# Reading a minibinder's interface with a DUF2470 protein

A phenylalanine at the end of a helix is the landmark of this site on a DUF2470 domain-containing protein from Microbacteriaceae. The site continues across loops and strands bearing prolines, valines and aspartates, and a 64-residue minibinder lays two helices against it.

Target sequence: MTAFEPDVVAAILSHMNNDHPDDNLVIVRAFGAPDAERAAMVDLDTVGGTWTAWLVPEDETVQVVIPWPAGTIATRGEVRREIVALYDAASSALGLPARDHVG

Starting binder: SAPTLPELYRLLRAANREFYRRYRAYRALGGGERAERAARELERFWQENVQPIIDRIIALLRAQ

Structure prediction before any mutation:
Amino acid sequence: MTAFEPDVVAAILSHMNNDHPDDNLVIVRAFGAPDAERAAMVDLDTVGGTWTAWLVPEDETVQVVIPWPAGTIATRGEVRREIVALYDAASSALGLPARDHVG
Amino acid sequence: SAPTLPELYRLLRAANREFYRRYRAYRALGGGERAERAARELERFWQENVQPIIDRIIALLRAQ
């Protein structure tokens, strides 16, 4: 199976974009578009996540796919774990301070 | 001479663009054994072509 149920995907995307927009930017800057000024998560599947990044200074947009750190996954519980792992790896790569993983 | 940080950023975007093209081809397979092989090839491509650029960027940032 290469995809999750659409309502599961939509809920995770909504959470990332409404409650954690800064996490999207950190992930995208570390792994795909260091010059991004804004990012939104637009899809996910068993292989990874897809973000749109808005670049400076041209206001250009690009799509960035980043694979899950653990490789291909199968369950929605793994998706949440892998997003946390992506953020932690991205934050570490950019030299940002550690933070709580709850909420 | 060694690449500069702006050159590495350009390389990362190019490598990520190529990864995205390969990812789209994987999605077009729609599942099954061929898609599973393509997913493993995507992981390999990332590790061989994308991650090393990220690692060089990190090393430069930490050497500042």
């Amino acid at each position: 199976m290469t995809a999750f149920e659409p309502d599961v995907v939509a809920a995770i995307l909504s959470h990332m974009n409404n409650d954690h927009p800064d996490d999207n930017l950190v992930i995208v800057r570390a792994f795909g578009a260091p010059d991004a000024e804004r990012a939104a998560m637009v899809d996910l599947d068993t292989v990874g996540g897809t973000w749109t990044a808005w670049l400076v200074p041209e206001d250009e947009t690009v799509q960035v796919v980043i694979p899950w750190p653990a490789g291909t996954i199968a369950t929605r519980g793994e998706v949440r774990r892998e997003i946390v792992a992506l953020y932690d790896a991205a934050s570490s790569a950019l030299g940002l301070p550690a933070r709580d993983h709850v909420g | 001479s060694a690449p500069t940080l702006p050159e590495l950023y350009r390389l990362l975007r190019a490598a990520n663009r190529e990864f995205y093209r390969r990812y789209r081809a994987y999605r077009a397979l729609g599942g099954g054994e061929r898609a599973e092989r393509a997913a493993r090839e995507l992981e390999r491509f990332w590790q061989e072509n994308v991650q090393p650029i990220i690692d060089r960027i990190i090393a430069l940032l930490r050497a500042q």

The structures here are computed rather than measured, so read every effect on binding as a prediction. Each swap is made on the working design, the best one so far, and judged against it.

## Y26->H

Problem: Binder Y26, on helix 1, rests against target T2 and V47. Can a smaller, more polar ring take its place?

Solution: The swap brings a large predicted loss, and Y26 stays. The design has no reliable modeled placement, so we can only infer that histidine covers this patch less well.

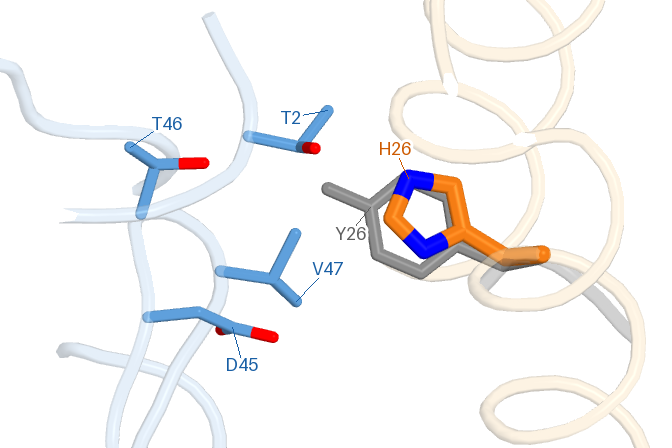
Y26->H near target T2, D45, T46 and V47, with the old side chain gray, the new one orange and target residues blue. In every panel, a dashed line is a polar contact in that particular model; only those that persist from model to model count as bonds in the text.

## Y26->D

Problem: What if the same tyrosine, lying on target T2 and V47, becomes a short, charged aspartate?

Solution: Again the predicted loss is large, and the swap is dropped. No trustworthy bound arrangement emerges. Nearby target D45 may repel an acid, but the histidine result suggests that losing the tyrosine is costly in itself.

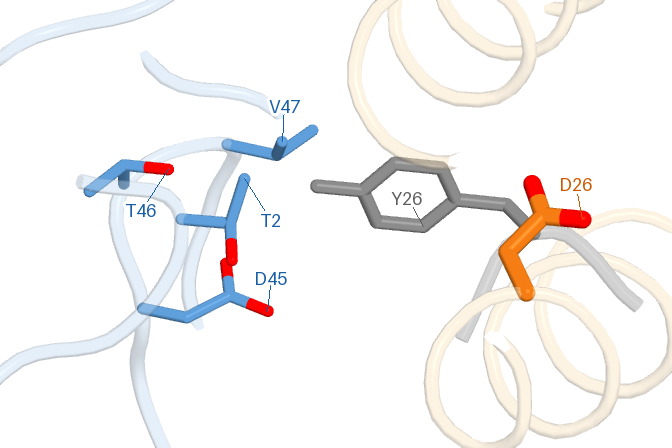
Y26->D beside target T2, D45, T46 and V47.

## R27->N

Problem: Binder R27, on helix 1, forms salt bridges with target strand residues D43 and D45. How does neutral asparagine compare?

Solution: It gives a large predicted loss, so arginine remains. N27 hydrogen bonds to target T2, and binder Y23 picks up target V47, but the salt bridges disappear. The acidic pair probably favors arginine's reach and positive charge.

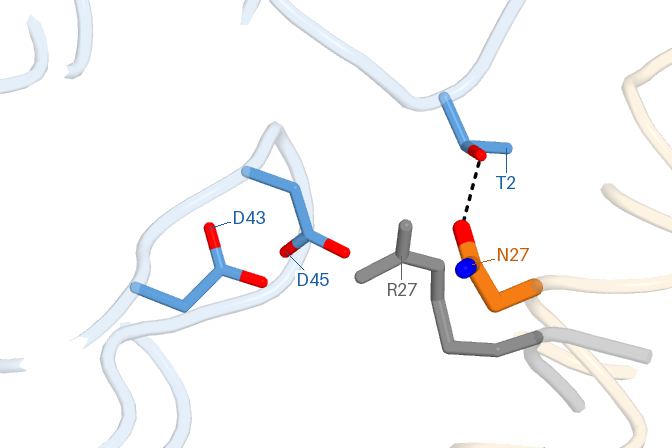
R27->N with target T2, D43 and D45.

## E43->L and Q47->R

Problem: On helix 2, binder E43 touches target G71 and hydrogen bonds to the backbone of target T72, while binder Q47 has no lasting target contact. What happens when both change?

Solution: The pair yields a predicted gain and enters the working design. L43 gives up the hydrogen bond but lies against target P67 as well as G71. R47 finds no steady partner, and binder N16 eases off target G32. Leucine against a nonpolar proline ring is a plausible benefit, though neither swap is tested alone.

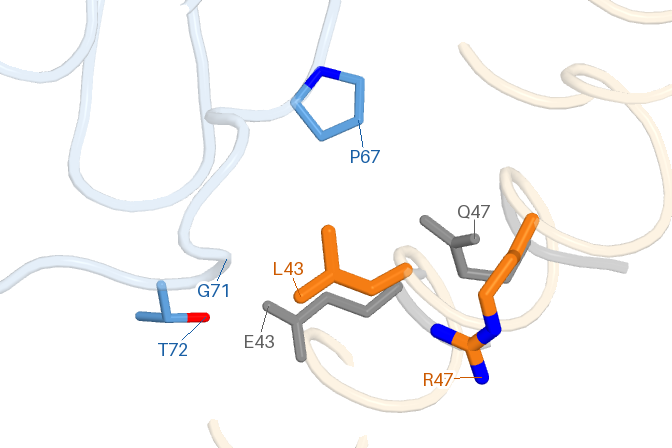
E43->L and Q47->R with target P67, G71 and T72.

## Y20->R

Problem: Binder Y20, on helix 1, covers target strand residues Q63 and V65. What does arginine do here?

Solution: Predicted binding is about the same, and Y20 is retained. R20 leaves V65 but still touches Q63 and hydrogen bonds to its backbone. Among other shifts, binder L61 reaches target L94, while binder R13 loses its salt bridge to target D35. These trades may simply cancel.

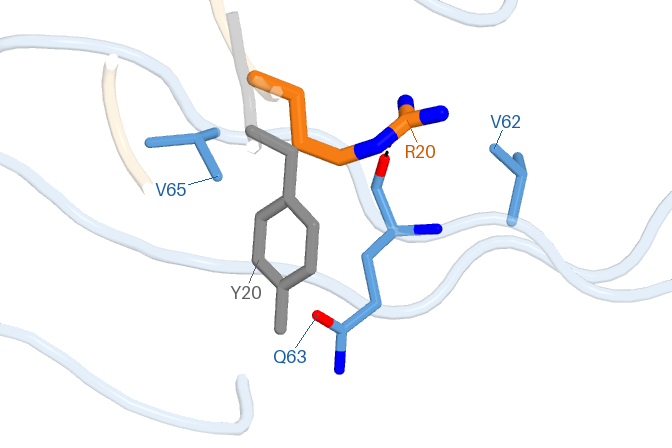
Y20->R alongside target V62, Q63 and V65.

## N16->K and L42->V

Problem: Binder N16, on helix 1, only grazes target G32 and V65, and binder L42, on helix 2, just brushes target V47. How much does changing them matter?

Solution: A large predicted loss follows, and neither swap is kept. The binder's placement becomes uncertain, leaving no contacts to explain why. Lysine may fit poorly near the target backbone, or valine, a weaker helix former, may unsettle helix 2.

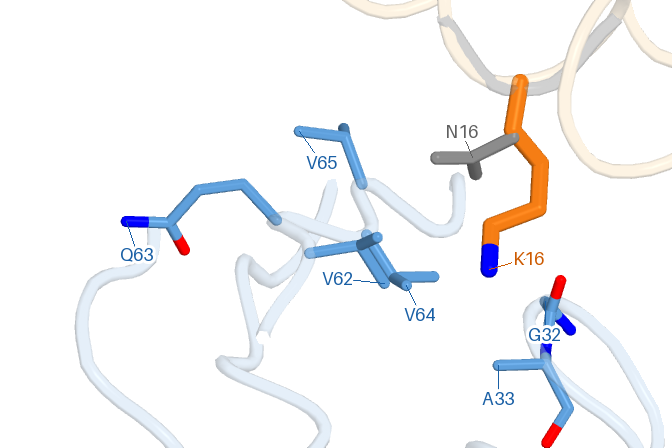
N16->K, overlaid on the working design's pose, with target G32, A33 and V62 through V65.

## Y23->M

Problem: Binder Y23, on helix 1, lies against target D45 and V65 and hydrogen bonds to D45. Can flexible, nonpolar methionine fill this role?

Solution: The design suffers a large predicted loss, so Y23 stays. M23 touches target V47 and V65 but loses D45. Binder Y20 also slips off target Q63, although binder N16 gains a hydrogen bond to the V65 backbone. Tyrosine's combination of a broad ring and a hydroxyl seems important.

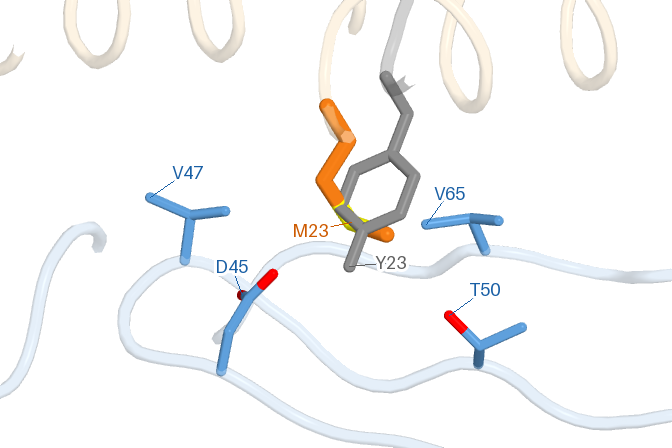
Y23->M among target D45, V47, T50 and V65.

## R27->Q and I54->Y

Problem: Binder R27 pairs with target D43 and D45, while binder I54, on helix 2, sits on the landmark phenylalanine, target F31. What comes of a neutral amide at the first position and a ring at the second?

Solution: Together they cause a large predicted loss and are set aside. Y54 contacts target A30 and F31, but Q27 hardly reaches the aspartates. The missing salt bridges are a likely cause, as with R27->N, though the tyrosine may contribute.

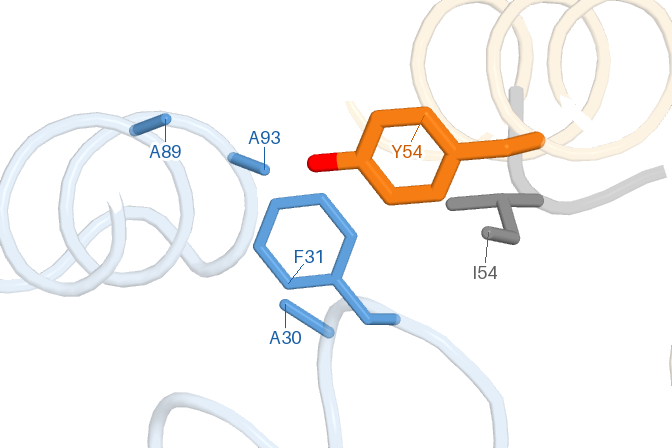
I54->Y near target A30, F31, A89 and A93.

## Y20->E and R27->F

Problem: Binder Y20 rests on target Q63 and V65, and binder R27 bridges to target D43 and D45. How do glutamate and phenylalanine fare in their places?

Solution: The predicted loss is large, and the working design stands. E20 only skims Q63, and F27 leans on target T2. Binder F19 loses target P67, while binder I58 shifts from target A93 to A30 and L94. Adding an acid while removing a positive charge probably suits this acidic target poorly, but the swaps' effects cannot be separated.

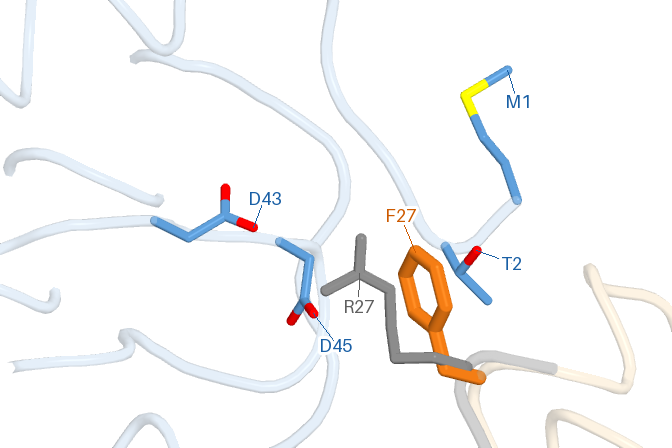
R27->F with target M1, T2, D43 and D45.

## R13->N and Y23->A

Problem: On helix 1, binder R13 forms a salt bridge with target D35, and binder Y23 engages target D45 and V65. What does shortening both side chains do?

Solution: It produces a large predicted loss, so both swaps are discarded. No dependable complex is modeled. Since Y23->M is costly alone, removing the tyrosine could be enough, which leaves the importance of R13 unsettled.

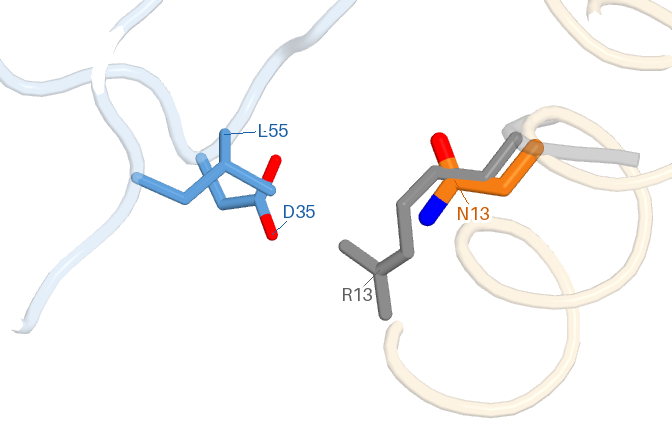
R13->N, overlaid on the working design's pose, with target D35 and L55.

## Y9->I

Problem: Binder Y9, early in helix 1, leans on target loop residue P34. How does a smaller, branched side chain compare?

Solution: Isoleucine delivers a predicted gain and is carried forward. I9 contacts target D35 instead, binder R13 settles against target L55, and binder I58 adds target A30 and L94. Removing the ring may let both helices seat more comfortably.

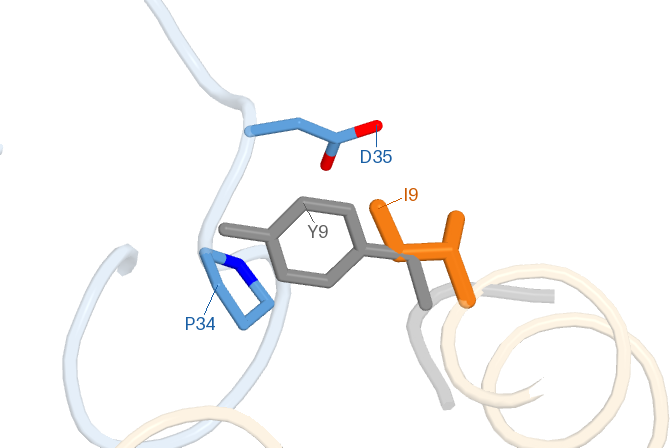
Y9->I beside target P34 and D35.

## I57->V

Problem: Binder I57, on helix 2, touches target P34. Does trimming it by one carbon make a difference?

Solution: The prediction is essentially unchanged, and I57 stays. Valine still reaches P34, which suggests that the extra carbon adds little.

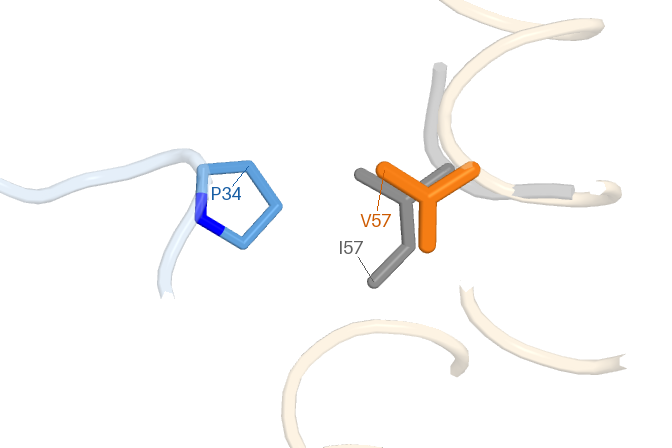
I57->V next to target P34.

## F19->L

Problem: Binder F19, on helix 1, spans target V65 and P67. What happens if leucine replaces the ring?

Solution: There is no clear predicted gain or loss, so the working design keeps F19. L19 holds V65 but lets go of P67. That may matter little because helix 2 also covers this proline.

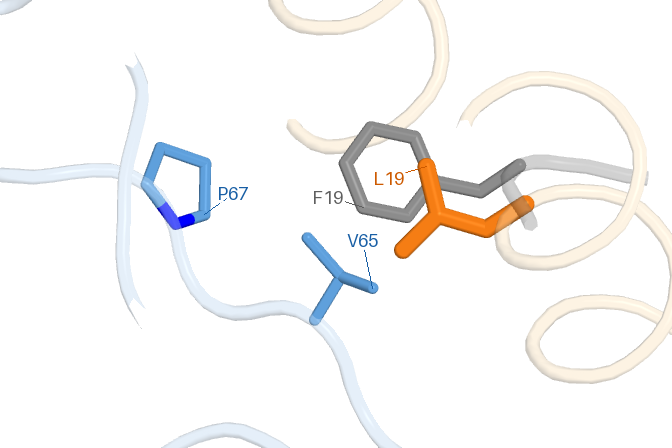
F19->L with target V65 and P67.

## L12->A

Problem: Binder L12, on helix 1, lies against target P34. What follows from cutting it back to a methyl group?

Solution: The result is a predicted gain, and A12 joins the working design. Alanine has no persistent target contact, but binder I54 now reaches P34, and binder N16 moves its hydrogen bond from the backbone of target G32 to that of Q63. The smaller residue probably helps by making room for its neighbors.

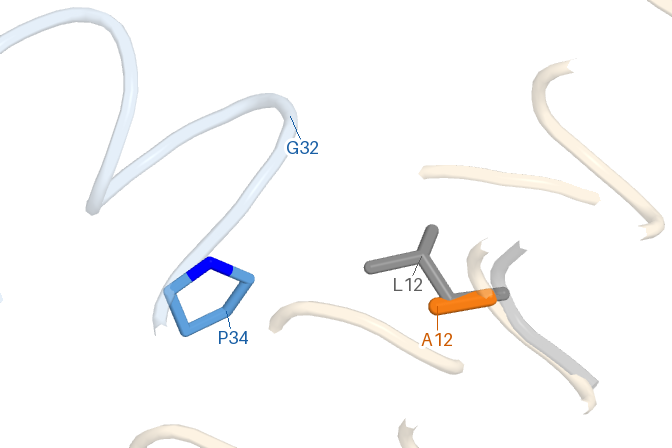
L12->A near target G32 and P34.

## I54->Y

Problem: Binder I54 now nestles against target F31, G32 and P34. How does tyrosine do here as the only swap?

Solution: It brings a large predicted loss, and isoleucine remains. Y54 keeps those partners and even hydrogen bonds to the G32 backbone, yet binder I9 loses target D35 and binder R13 loses target L55. The bulkier ring may nudge helix 1 away, outweighing the added bond.

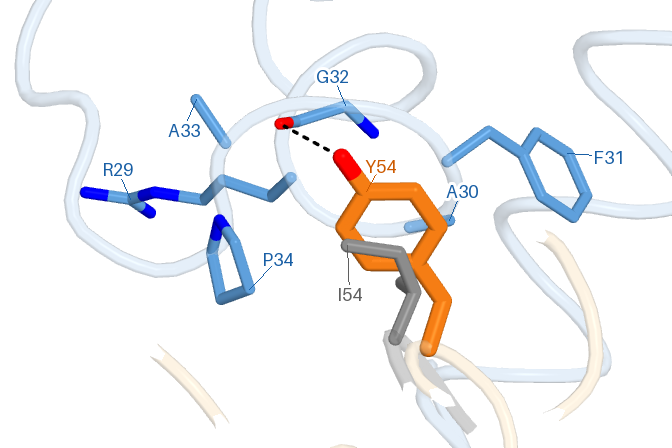
I54->Y beside the target stretch from R29 to P34.

## N16->E

Problem: Binder N16 hydrogen bonds to the backbone of target Q63. Can glutamate serve instead?

Solution: A large predicted loss leaves N16 in place. The design cannot be positioned with confidence, so the reason is an inference: charged glutamate cannot donate a hydrogen bond as asparagine does. A preference for a short, neutral amide would also fit the earlier design containing N16->K.

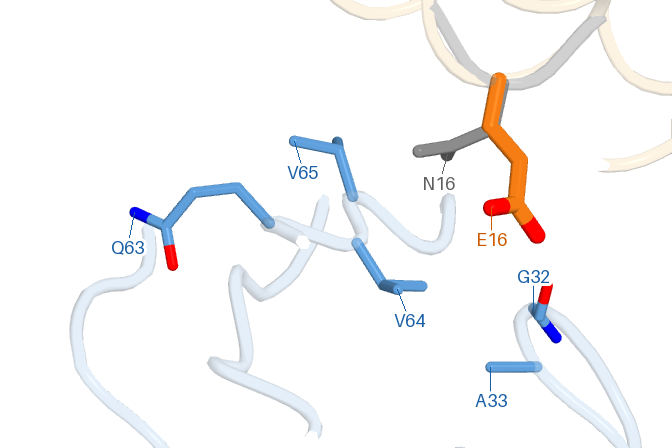
N16->E, overlaid on the working design's pose, with target G32, A33, Q63, V64 and V65.

## P3->L and A12->L

Problem: Neither binder P3, in the opening loop, nor binder A12 keeps steady contact with the target. What does leucine at both positions do?

Solution: The pair gives a predicted loss and is not kept. L3 finds no regular partner. L12 returns to target P34, binder I54 loses that proline, and binder N16 switches its hydrogen bond from target Q63 back to G32. This mirrors L12->A and points to position 12, although an effect of P3->L cannot be excluded.

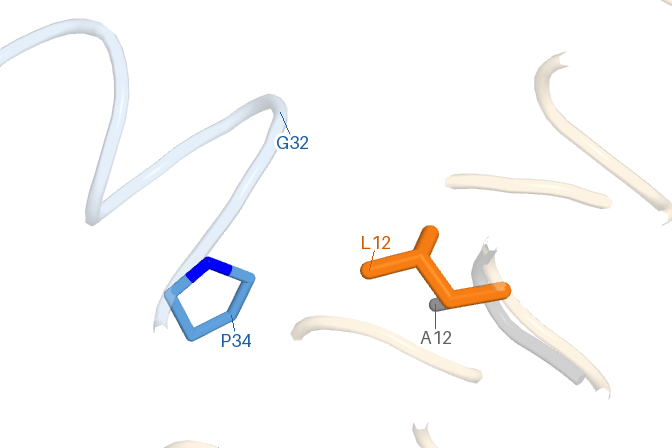
A12->L with target G32 and P34.

## What this target wants from a binder

The best design overall carries Y9->I, L12->A, E43->L and Q47->R. It shows a large predicted gain over the start, and its interface is modeled with confidence.

Final binder: SAPTLPELIRLARAANREFYRRYRAYRALGGGERAERAARELLRFWRENVQPIIDRIIALLRAQ

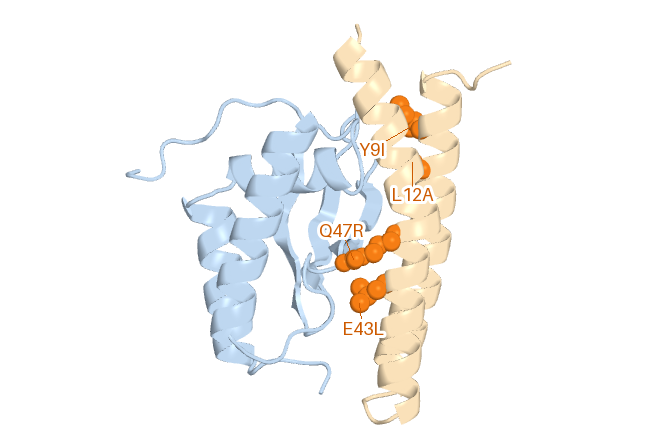
The whole final complex, with the target pale blue, the binder pale orange and side chains that differ from the start as orange spheres.

Along binder helix 1, the predictions favor a long, positive side chain at 27 for target D43 and D45, a tyrosine at 23 that covers target V65 and hydrogen bonds to D45, and another at 26 against target T2 and V47. In the final model, Y26 also hydrogen bonds to target T46. A small, neutral amide at binder position 16 suits the target backbone. Binder positions 19 and 20 are more forgiving, accepting leucine and arginine respectively.

Around target F31 and P34, the predictions favor modest nonpolar side chains on the binder: isoleucine at 9 and 54, alanine at 12, and isoleucine or valine at 57. Binder L43 against target P67 is favored too, though tested only alongside binder R47. Binder R13, W46, I58 and R62 complete the modeled interface, but no swap isolates their contributions.

The predictions argue against removing the charge at binder position 27, replacing the tyrosines at 23 and 26, placing a long, charged residue at 16, or adding bulk at 12 or 54, even when that bulk makes a new contact.